Client: The target is an ABM domain-containing protein from Actinomycetota: MAFVCSATWTAKPGEEDTVRDALSHLSPAARQEPGNLYYQAYQSPEEPAVFRIFEVYTDKDAFTAHVSSEHFDQWGTSQAIPVLAERAHKTYETLDF

The starting design is a nanobody: QVQLVETGGGLVQPGGSLRLSCTASGFTYKNDYSNWVRQAPGKGLEWLSGINQDGSRIYYADSVKGRFTISRDNAKNTLYLQMNSLQPDDTAVYFCARADYIDVFYFEYYWGQGTQVTVSS

Predicted structure:
Amino acid sequence: MAFVCSATWTAKPGEEDTVRDALSHLSPAARQEPGNLYYQAYQSPEEPAVFRIFEVYTDKDAFTAHVSSEHFDQWGTSQAIPVLAERAHKTYETLDF
Amino acid sequence: QVQLVETGGGLVQPGGSLRLSCTASGFTYKNDYSNWVRQAPGKGLEWLSGINQDGSRIYYADSVKGRFTISRDNAKNTLYLQMNSLQPDDTAVYFCARADYIDVFYFEYYWGQGTQVTVSS
Repeated sequence: MAFVCSATWTAKPGEEDTVRDALSHLSPAARQEPGNLYYQAYQSPEEPAVFRIFEVYTDKDAFTAHVSSEHFDQWGTSQAIPVLAERAHKTYETLDF
Repeated sequence: QVQLVETGGGLVQPGGSLRLSCTASGFTYKNDYSNWVRQAPGKGLEWLSGINQDGSRIYYADSVKGRFTISRDNAKNTLYLQMNSLQPDDTAVYFCARADYIDVFYFEYYWGQGTQVTVSS
């Protein structure tokens, strides 16, 4: 069983480049985490302020390590999150057939 | 109600220094994450620096690293930004953005009204 996070980061108007820049640094750092299995940010072409991140981790503890990391602090907490109009996430577990 | 007041802005010549302050009130939690952000005329917001509650994690944007120093005085509930070697392209409104932080998923940033910094000869 793997742990899944589906996140949405909606930038404030005019801050799309700031959020994109933060994700450009956060993504490769997240992929280097021992417990990260997948990390993909993507952006709506029709609603450019809307960014989504699909993340898979070995377990919940690995996800907790991601959000407690220095790279999350620097690029997520410090750079992206202050310029978001909205943020949300939902978590899931894989169905391992 | 959370209120943030920035002070310390003004007019300074190139190469000069300013120290900005941001004093908070109305926080119900003692674990905040605090940032300085600026907005130059006609531009978007630019994140400059962040600091956690006890100062154990401090981050800077490359554009200000080595020139700006973030610090905090928790007894005064005040955030500082020491700005050295100021240049005309540092001209902006400077905001503090502080979070009343419970965990990484359940916090909101509060913003001050900003303080103007103008670097001009």

How does it sit on the target?

Consultant: Every structure and every effect on binding here comes from a computational prediction of the interface, not from measurement. Numbering is sequential along each chain, with no antibody scheme.

The binder's Tyr33 in CDR1, Arg57 and Tyr59 in CDR2, and framework Trp47 lie along a largely helical stretch of the target, from Ser68 to Gln79. In CDR3, Val104 and Phe105 reach between the target's helical Val67 and its strand residues Arg87 and His89, while binder Phe107 and Tyr109 sit around target Thr77 and Ile81. Framework Leu45 meets target Glu15, Thr18 and Val83, and framework Trp111 rests against target Pro82.

The best design so far serves as the template for each step.

Client: The first step puts histidine in place of Arg57. That arginine forms a salt bridge with target Asp73, touches Glu70 and hydrogen-bonds to the Ser68 backbone.

Consultant: The variant is predicted to bind more weakly, and it has no reliable pose. Histidine is shorter and mostly uncharged, so it probably serves this acidic patch poorly.

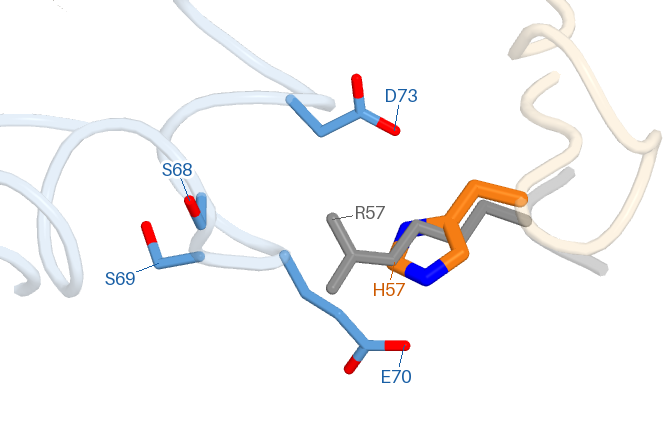
Histidine in place of Arg57 near target Ser68, Glu70 and Asp73, with the old side chain gray, the new one orange and target residues blue. Throughout, dashed lines are the polar contacts of just the one model drawn; a bond that most other predictions lack is treated as absent in the text.

Client: What about tryptophan in place of Tyr109, which hydrogen-bonds to the target's Thr77 backbone and lies against Ile81 and Pro82?

Consultant: It scores below the template, with its placement uncertain. Tryptophan is still aromatic, but its extra bulk and missing hydroxyl may spoil the fit.

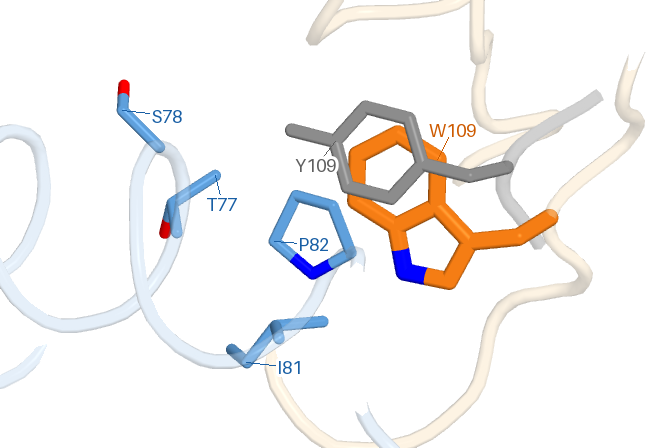
Tryptophan in place of Tyr109, with target Thr77, Ile81 and Pro82.

Client: And serine in place of Phe105, whose ring contacts target Phe63, Val67 and His89?

Consultant: That replacement is expected to hurt. No dependable contacts emerge, but a small polar side chain would presumably leave this largely hydrophobic patch uncovered.

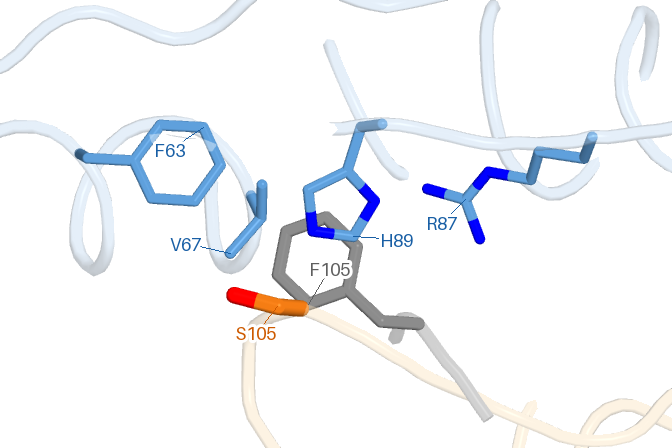
Serine in place of Phe105, beside target Phe63, Val67 and His89.

Client: Binder Tyr59 rests against target Asp73 and Gln74. How does methionine in its place fare?

Consultant: It is predicted to bind worse, and no clear arrangement emerges. A flexible chain may be a poor substitute for a flat ring against this helix.

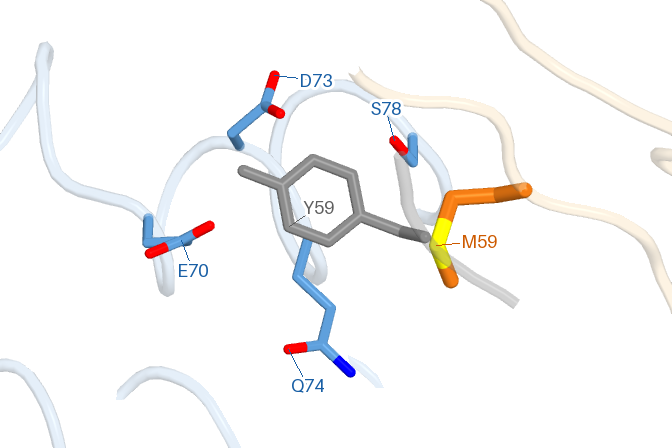
Methionine in place of Tyr59, near target Asp73 and Gln74.

Client: Next is glycine in place of Tyr109, the residue touching target Thr77, Ile81 and Pro82.

Consultant: This is expected to be a weaker binder, so the starting design remains the template. The pose is unresolved, but glycine has no side chain to supply the packing or the hydrogen bond, and it may also loosen the loop.

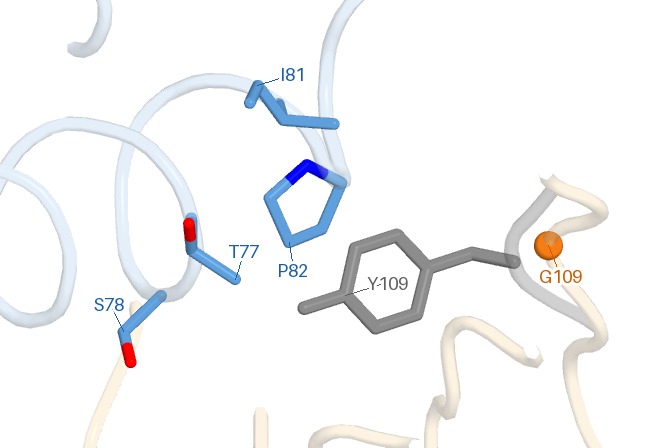
Glycine in place of Tyr109, laid onto the earlier design's pose near target Thr77, Ile81 and Pro82.

Client: What happens with tryptophan in place of Val104? The valine touches target Val67 and Phe72, and its backbone hydrogen-bonds to Arg87.

Consultant: The design scores below the template and cannot be placed with confidence. The large indole is probably too much for the space valine occupies.

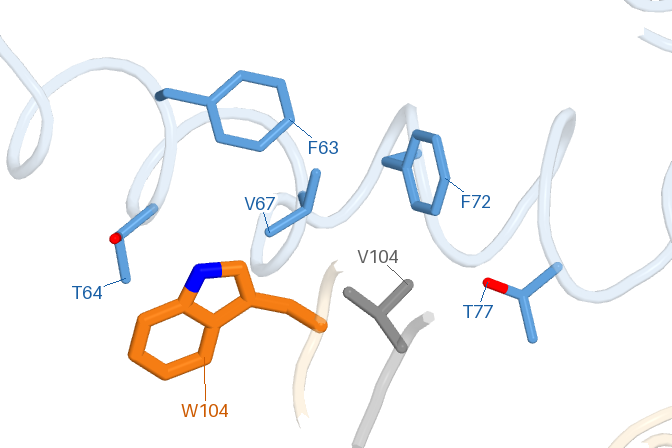
Tryptophan in place of Val104, among target Phe63, Val67 and Phe72.

Client: How about phenylalanine in place of Tyr59, against target Asp73 and Gln74?

Consultant: It is predicted to bind more tightly and becomes the template. The ring keeps both contacts, and binder Arg57 gains a hydrogen bond to the target's Ser69 backbone. The hydroxyl appears dispensable, and removing it may let the ring and the nearby arginine settle more comfortably.

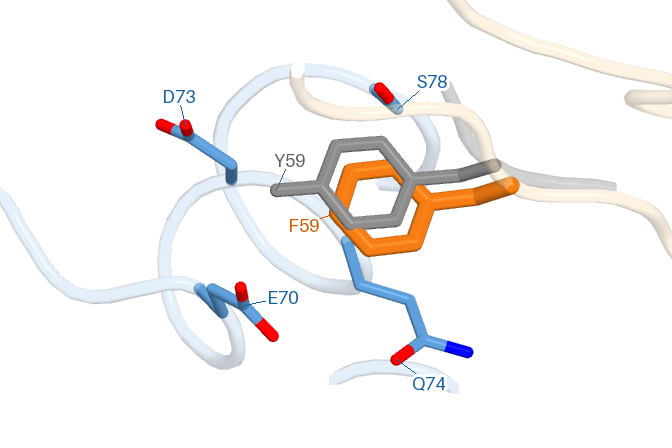
Phenylalanine in place of Tyr59, with target Glu70, Asp73 and Gln74.

Client: On this template, what does glycine in place of Tyr109 do, at the contact with target Thr77, Ile81 and Pro82?

Consultant: The variant is predicted to bind far more weakly, with no trustworthy pose. Having Phe59 in the binder apparently does not make up for losing this side chain.

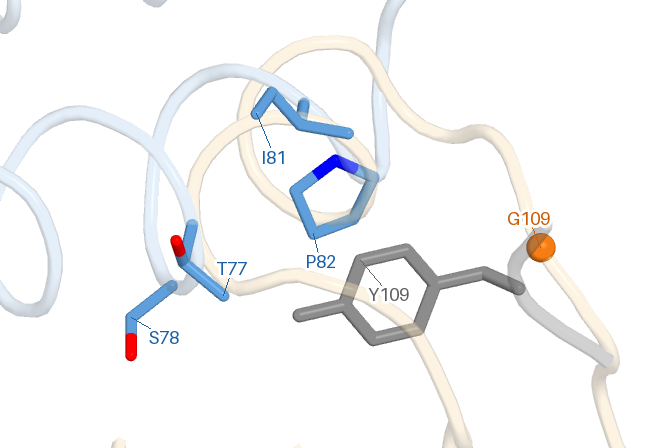
Glycine in place of Tyr109, overlaid on the earlier design's pose beside target Thr77, Ser78, Ile81 and Pro82.

Client: Then comes tryptophan in place of Tyr101, a CDR3 residue with no consistent target contact.

Consultant: That scores far below the template, and its position on the target is uncertain. The contacts do not explain the result, though a larger ring might disturb the loop's shape.

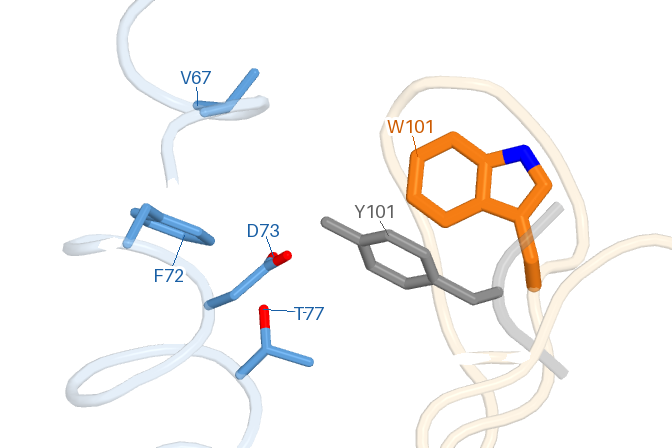
Tryptophan in place of Tyr101, laid onto the earlier design's pose near target Val67, Phe72, Asp73 and Thr77.

Client: And leucine in place of Phe105, which in this template touches target Phe63 and His89?

Consultant: The replacement is expected to help, and it is carried forward. Leucine keeps both contacts, while neighbouring binder Tyr106 now rests against target His89 and hydrogen-bonds to it. Binder Asn35 loses a contact with target Ser78. A smaller hydrophobic side chain seems to cover the patch while letting its neighbour approach.

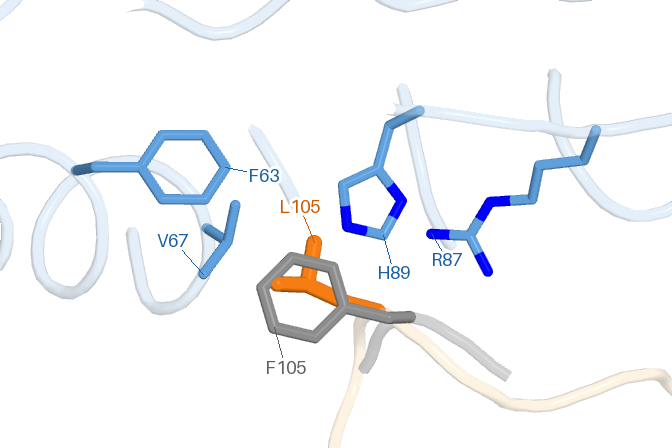
Leucine in place of Phe105, with target Phe63, Val67 and His89.

Client: What of leucine in place of Tyr109, which bonds to the target's Thr77 backbone and covers Ile81 and Pro82?

Consultant: It is expected to be a much weaker binder, without a settled pose. Together with tryptophan and glycine, this suggests that the site needs tyrosine's particular pairing of ring and hydroxyl.

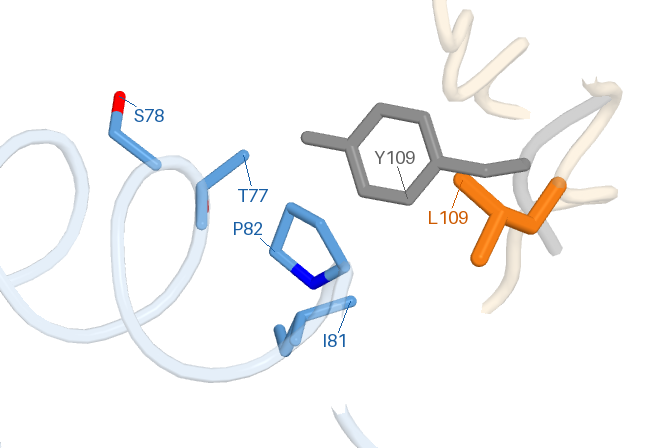
Leucine in place of Tyr109, beside target Thr77, Ile81 and Pro82.

Client: Binder Phe107 currently touches target Ile81 and makes a backbone hydrogen bond to Arg87. What does leucine in its place do?

Consultant: The design is predicted to bind better and takes over as template. Leucine keeps the backbone bond but gives up the Ile81 contact. Binder Leu105 gains its own backbone bond to target Arg87, while binder Tyr106 loses its hydrogen bond to His89. The smaller side chain may let the loop line up better with the target's strand.

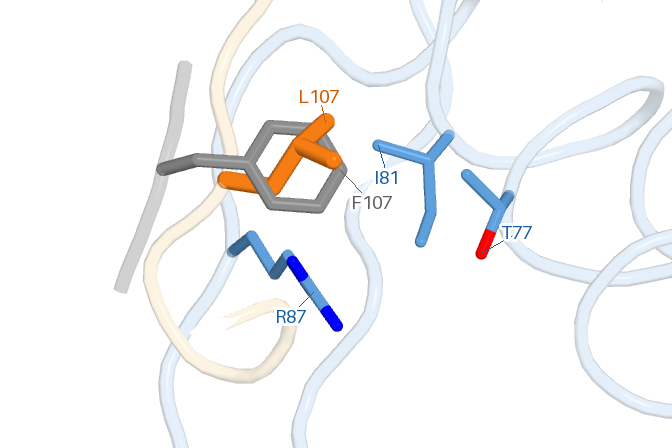
Leucine in place of Phe107, near target Thr77, Ile81 and Arg87.

Client: This step combines tyrosine in place of Arg57 with leucine in place of Phe59. The arginine bonds to the target's Ser68 and Ser69 backbones, touches Glu70 and pairs with Asp73. The phenylalanine lies against target Glu70, Asp73 and Gln74.

Consultant: The pair scores far below the template and yields no reliable arrangement. Losing the charge at 57 or the ring at 59 could be responsible, but this step cannot separate them.

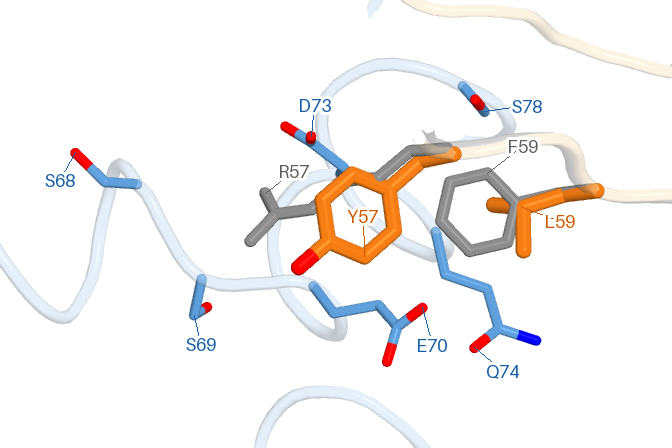
Tyrosine in place of Arg57 and leucine in place of Phe59, overlaid on the earlier design's pose near target Ser68, Glu70, Asp73 and Gln74.

Client: What about just asparagine in place of Arg57, at those contacts with target Ser68, Ser69, Glu70 and Asp73?

Consultant: It is predicted to bind far worse. The pose is in doubt, but a short, neutral amide cannot form the salt bridge and probably falls short of the target's backbone.

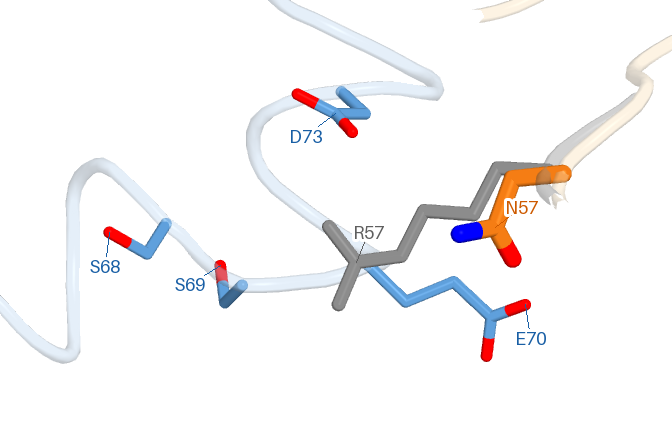
Asparagine in place of Arg57, laid onto the earlier design's pose beside target Ser68, Ser69, Glu70 and Asp73.

Client: And arginine in place of Phe59, whose ring meets target Glu70, Asp73 and Gln74?

Consultant: That is expected to hurt a great deal, and the new contacts cannot be read reliably. Despite the acidic neighbours, this position seems to depend on ring packing more than on charge.

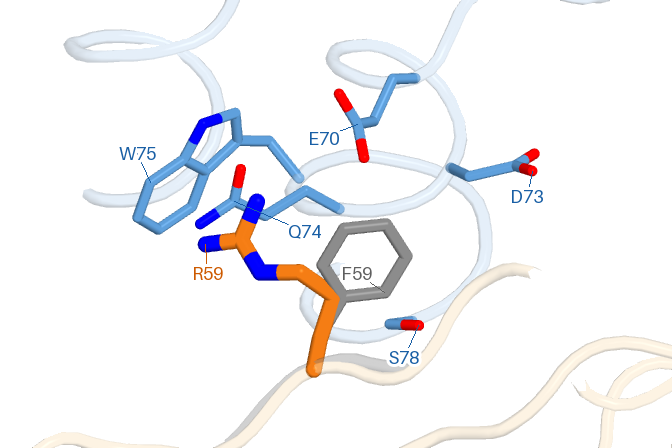
Arginine in place of Phe59, overlaid on the earlier design's pose near target Glu70, Asp73 and Gln74.

Client: How does lysine in place of Arg57 compare, given arginine's salt bridge to target Asp73 and its contacts from Ser68 to Glu70?

Consultant: The variant is predicted to bind much more weakly. Lysine still touches Asp73 and keeps the salt bridge, but the bonds to the target's backbone and the Glu70 contact disappear. Charge alone therefore seems insufficient. Arginine's broad guanidinium group can donate hydrogen bonds to several partners across the patch.

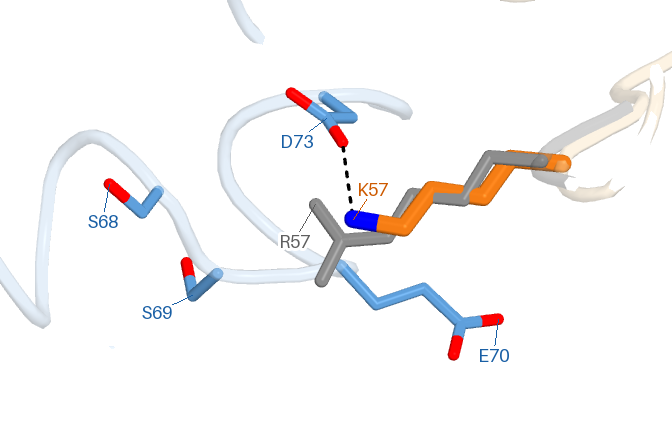
Lysine in place of Arg57, with target Ser68, Ser69, Glu70 and Asp73.

Client: Next is tyrosine in place of Leu105, which now contacts target Phe63, Val67 and His89 and bonds through its backbone to Arg87.

Consultant: It scores far below the template. Of those contacts, tyrosine retains only His89, although binder Asn35 gains a hydrogen bond to target Ser78. The longer, polar-tipped side chain probably fits the hydrophobic patch badly and shifts the loop.

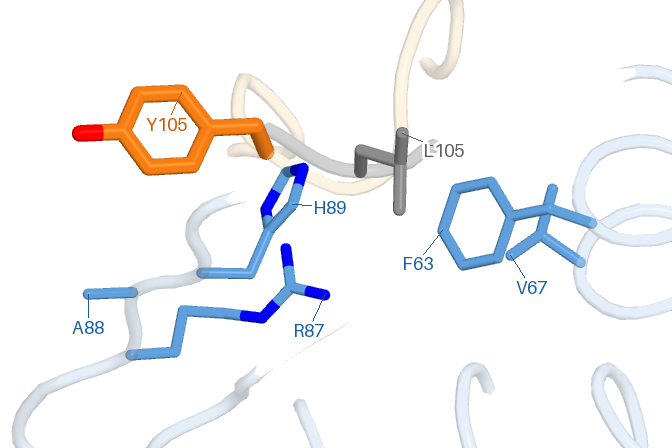
Tyrosine in place of Leu105, among target Phe63, Val67, Arg87 and His89.

Client: What about proline in place of Val104 together with threonine in place of Tyr106? The valine touches target Val67 and makes a backbone bond to Arg87, while the tyrosine rests on target His89.

Consultant: This is expected to be a stronger binder, and both replacements are kept. Proline preserves valine's contacts, while threonine only grazes target Arg87 and His89. Elsewhere, binder Asn35 hydrogen-bonds to target Ser78, and binder Tyr101 bonds to target Asp73 and leans on Thr77. Proline may stiffen the loop and threonine may give it room, but neither can be credited alone.

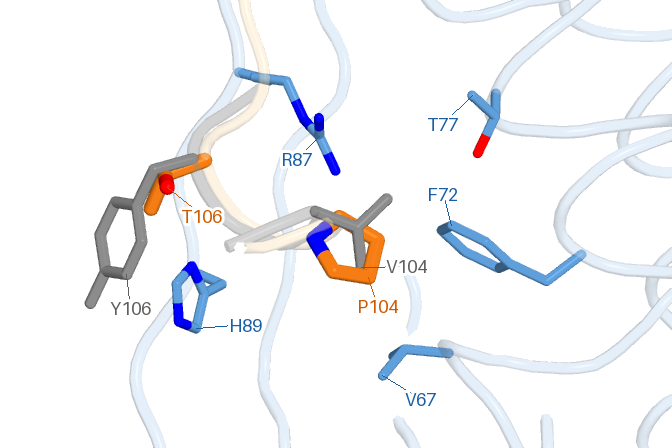
Proline in place of Val104 and threonine in place of Tyr106, near target Val67, Arg87 and His89.

Client: Which design comes out best overall?

Consultant: The one carrying Phe59, Pro104, Leu105, Thr106 and Leu107: QVQLVETGGGLVQPGGSLRLSCTASGFTYKNDYSNWVRQAPGKGLEWLSGINQDGSRIFYADSVKGRFTISRDNAKNTLYLQMNSLQPDDTAVYFCARADYIDPLTLEYYWGQGTQVTVSS

It is predicted to bind far more tightly than the starting design, and its interface is modelled with confidence.

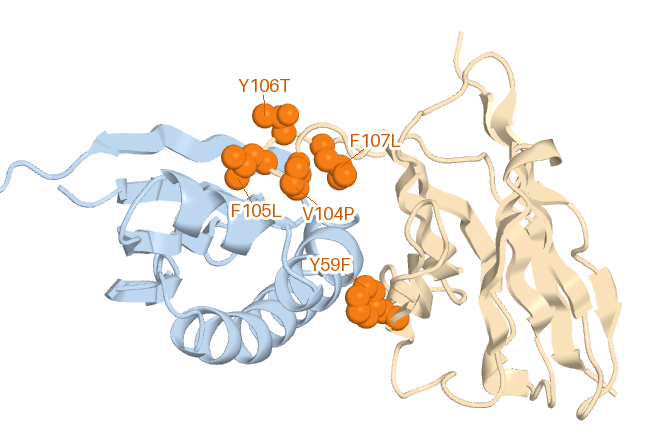
The whole final complex, with the target pale blue, the binder pale orange and side chains that differ from the start as orange spheres.

Client: So what does this target want from a binder?

Consultant: Along the target's helical face, the predictions favor arginine at binder position 57, pairing with target Asp73 while bonding to the Ser68 and Ser69 backbones, with a plain phenylalanine ring beside it at 59. At binder position 109 they favor tyrosine, which bonds to the target's Thr77 backbone and covers Ile81 and Pro82.

Toward the strand, they favor compact CDR3 side chains. Binder Leu105 covers target Phe63, Val67 and His89, and the backbones of Pro104, Leu105 and Leu107 all bond to target Arg87. Binder Pro104 and Thr106 are supported only as a pair, and in their presence Tyr101 reaches target Val67, Asp73 and Thr77. The binder's Tyr33, Asn35, Leu45, Trp47 and Trp111 complete the interface, though no step tests them.

The predictions argue against replacing binder Arg57, even with lysine, or Tyr109, even with another large hydrophobic residue. They also disfavor flexible chains at 59, tryptophan at 101 or 104, and hydroxyl-bearing side chains, small or large, at 105.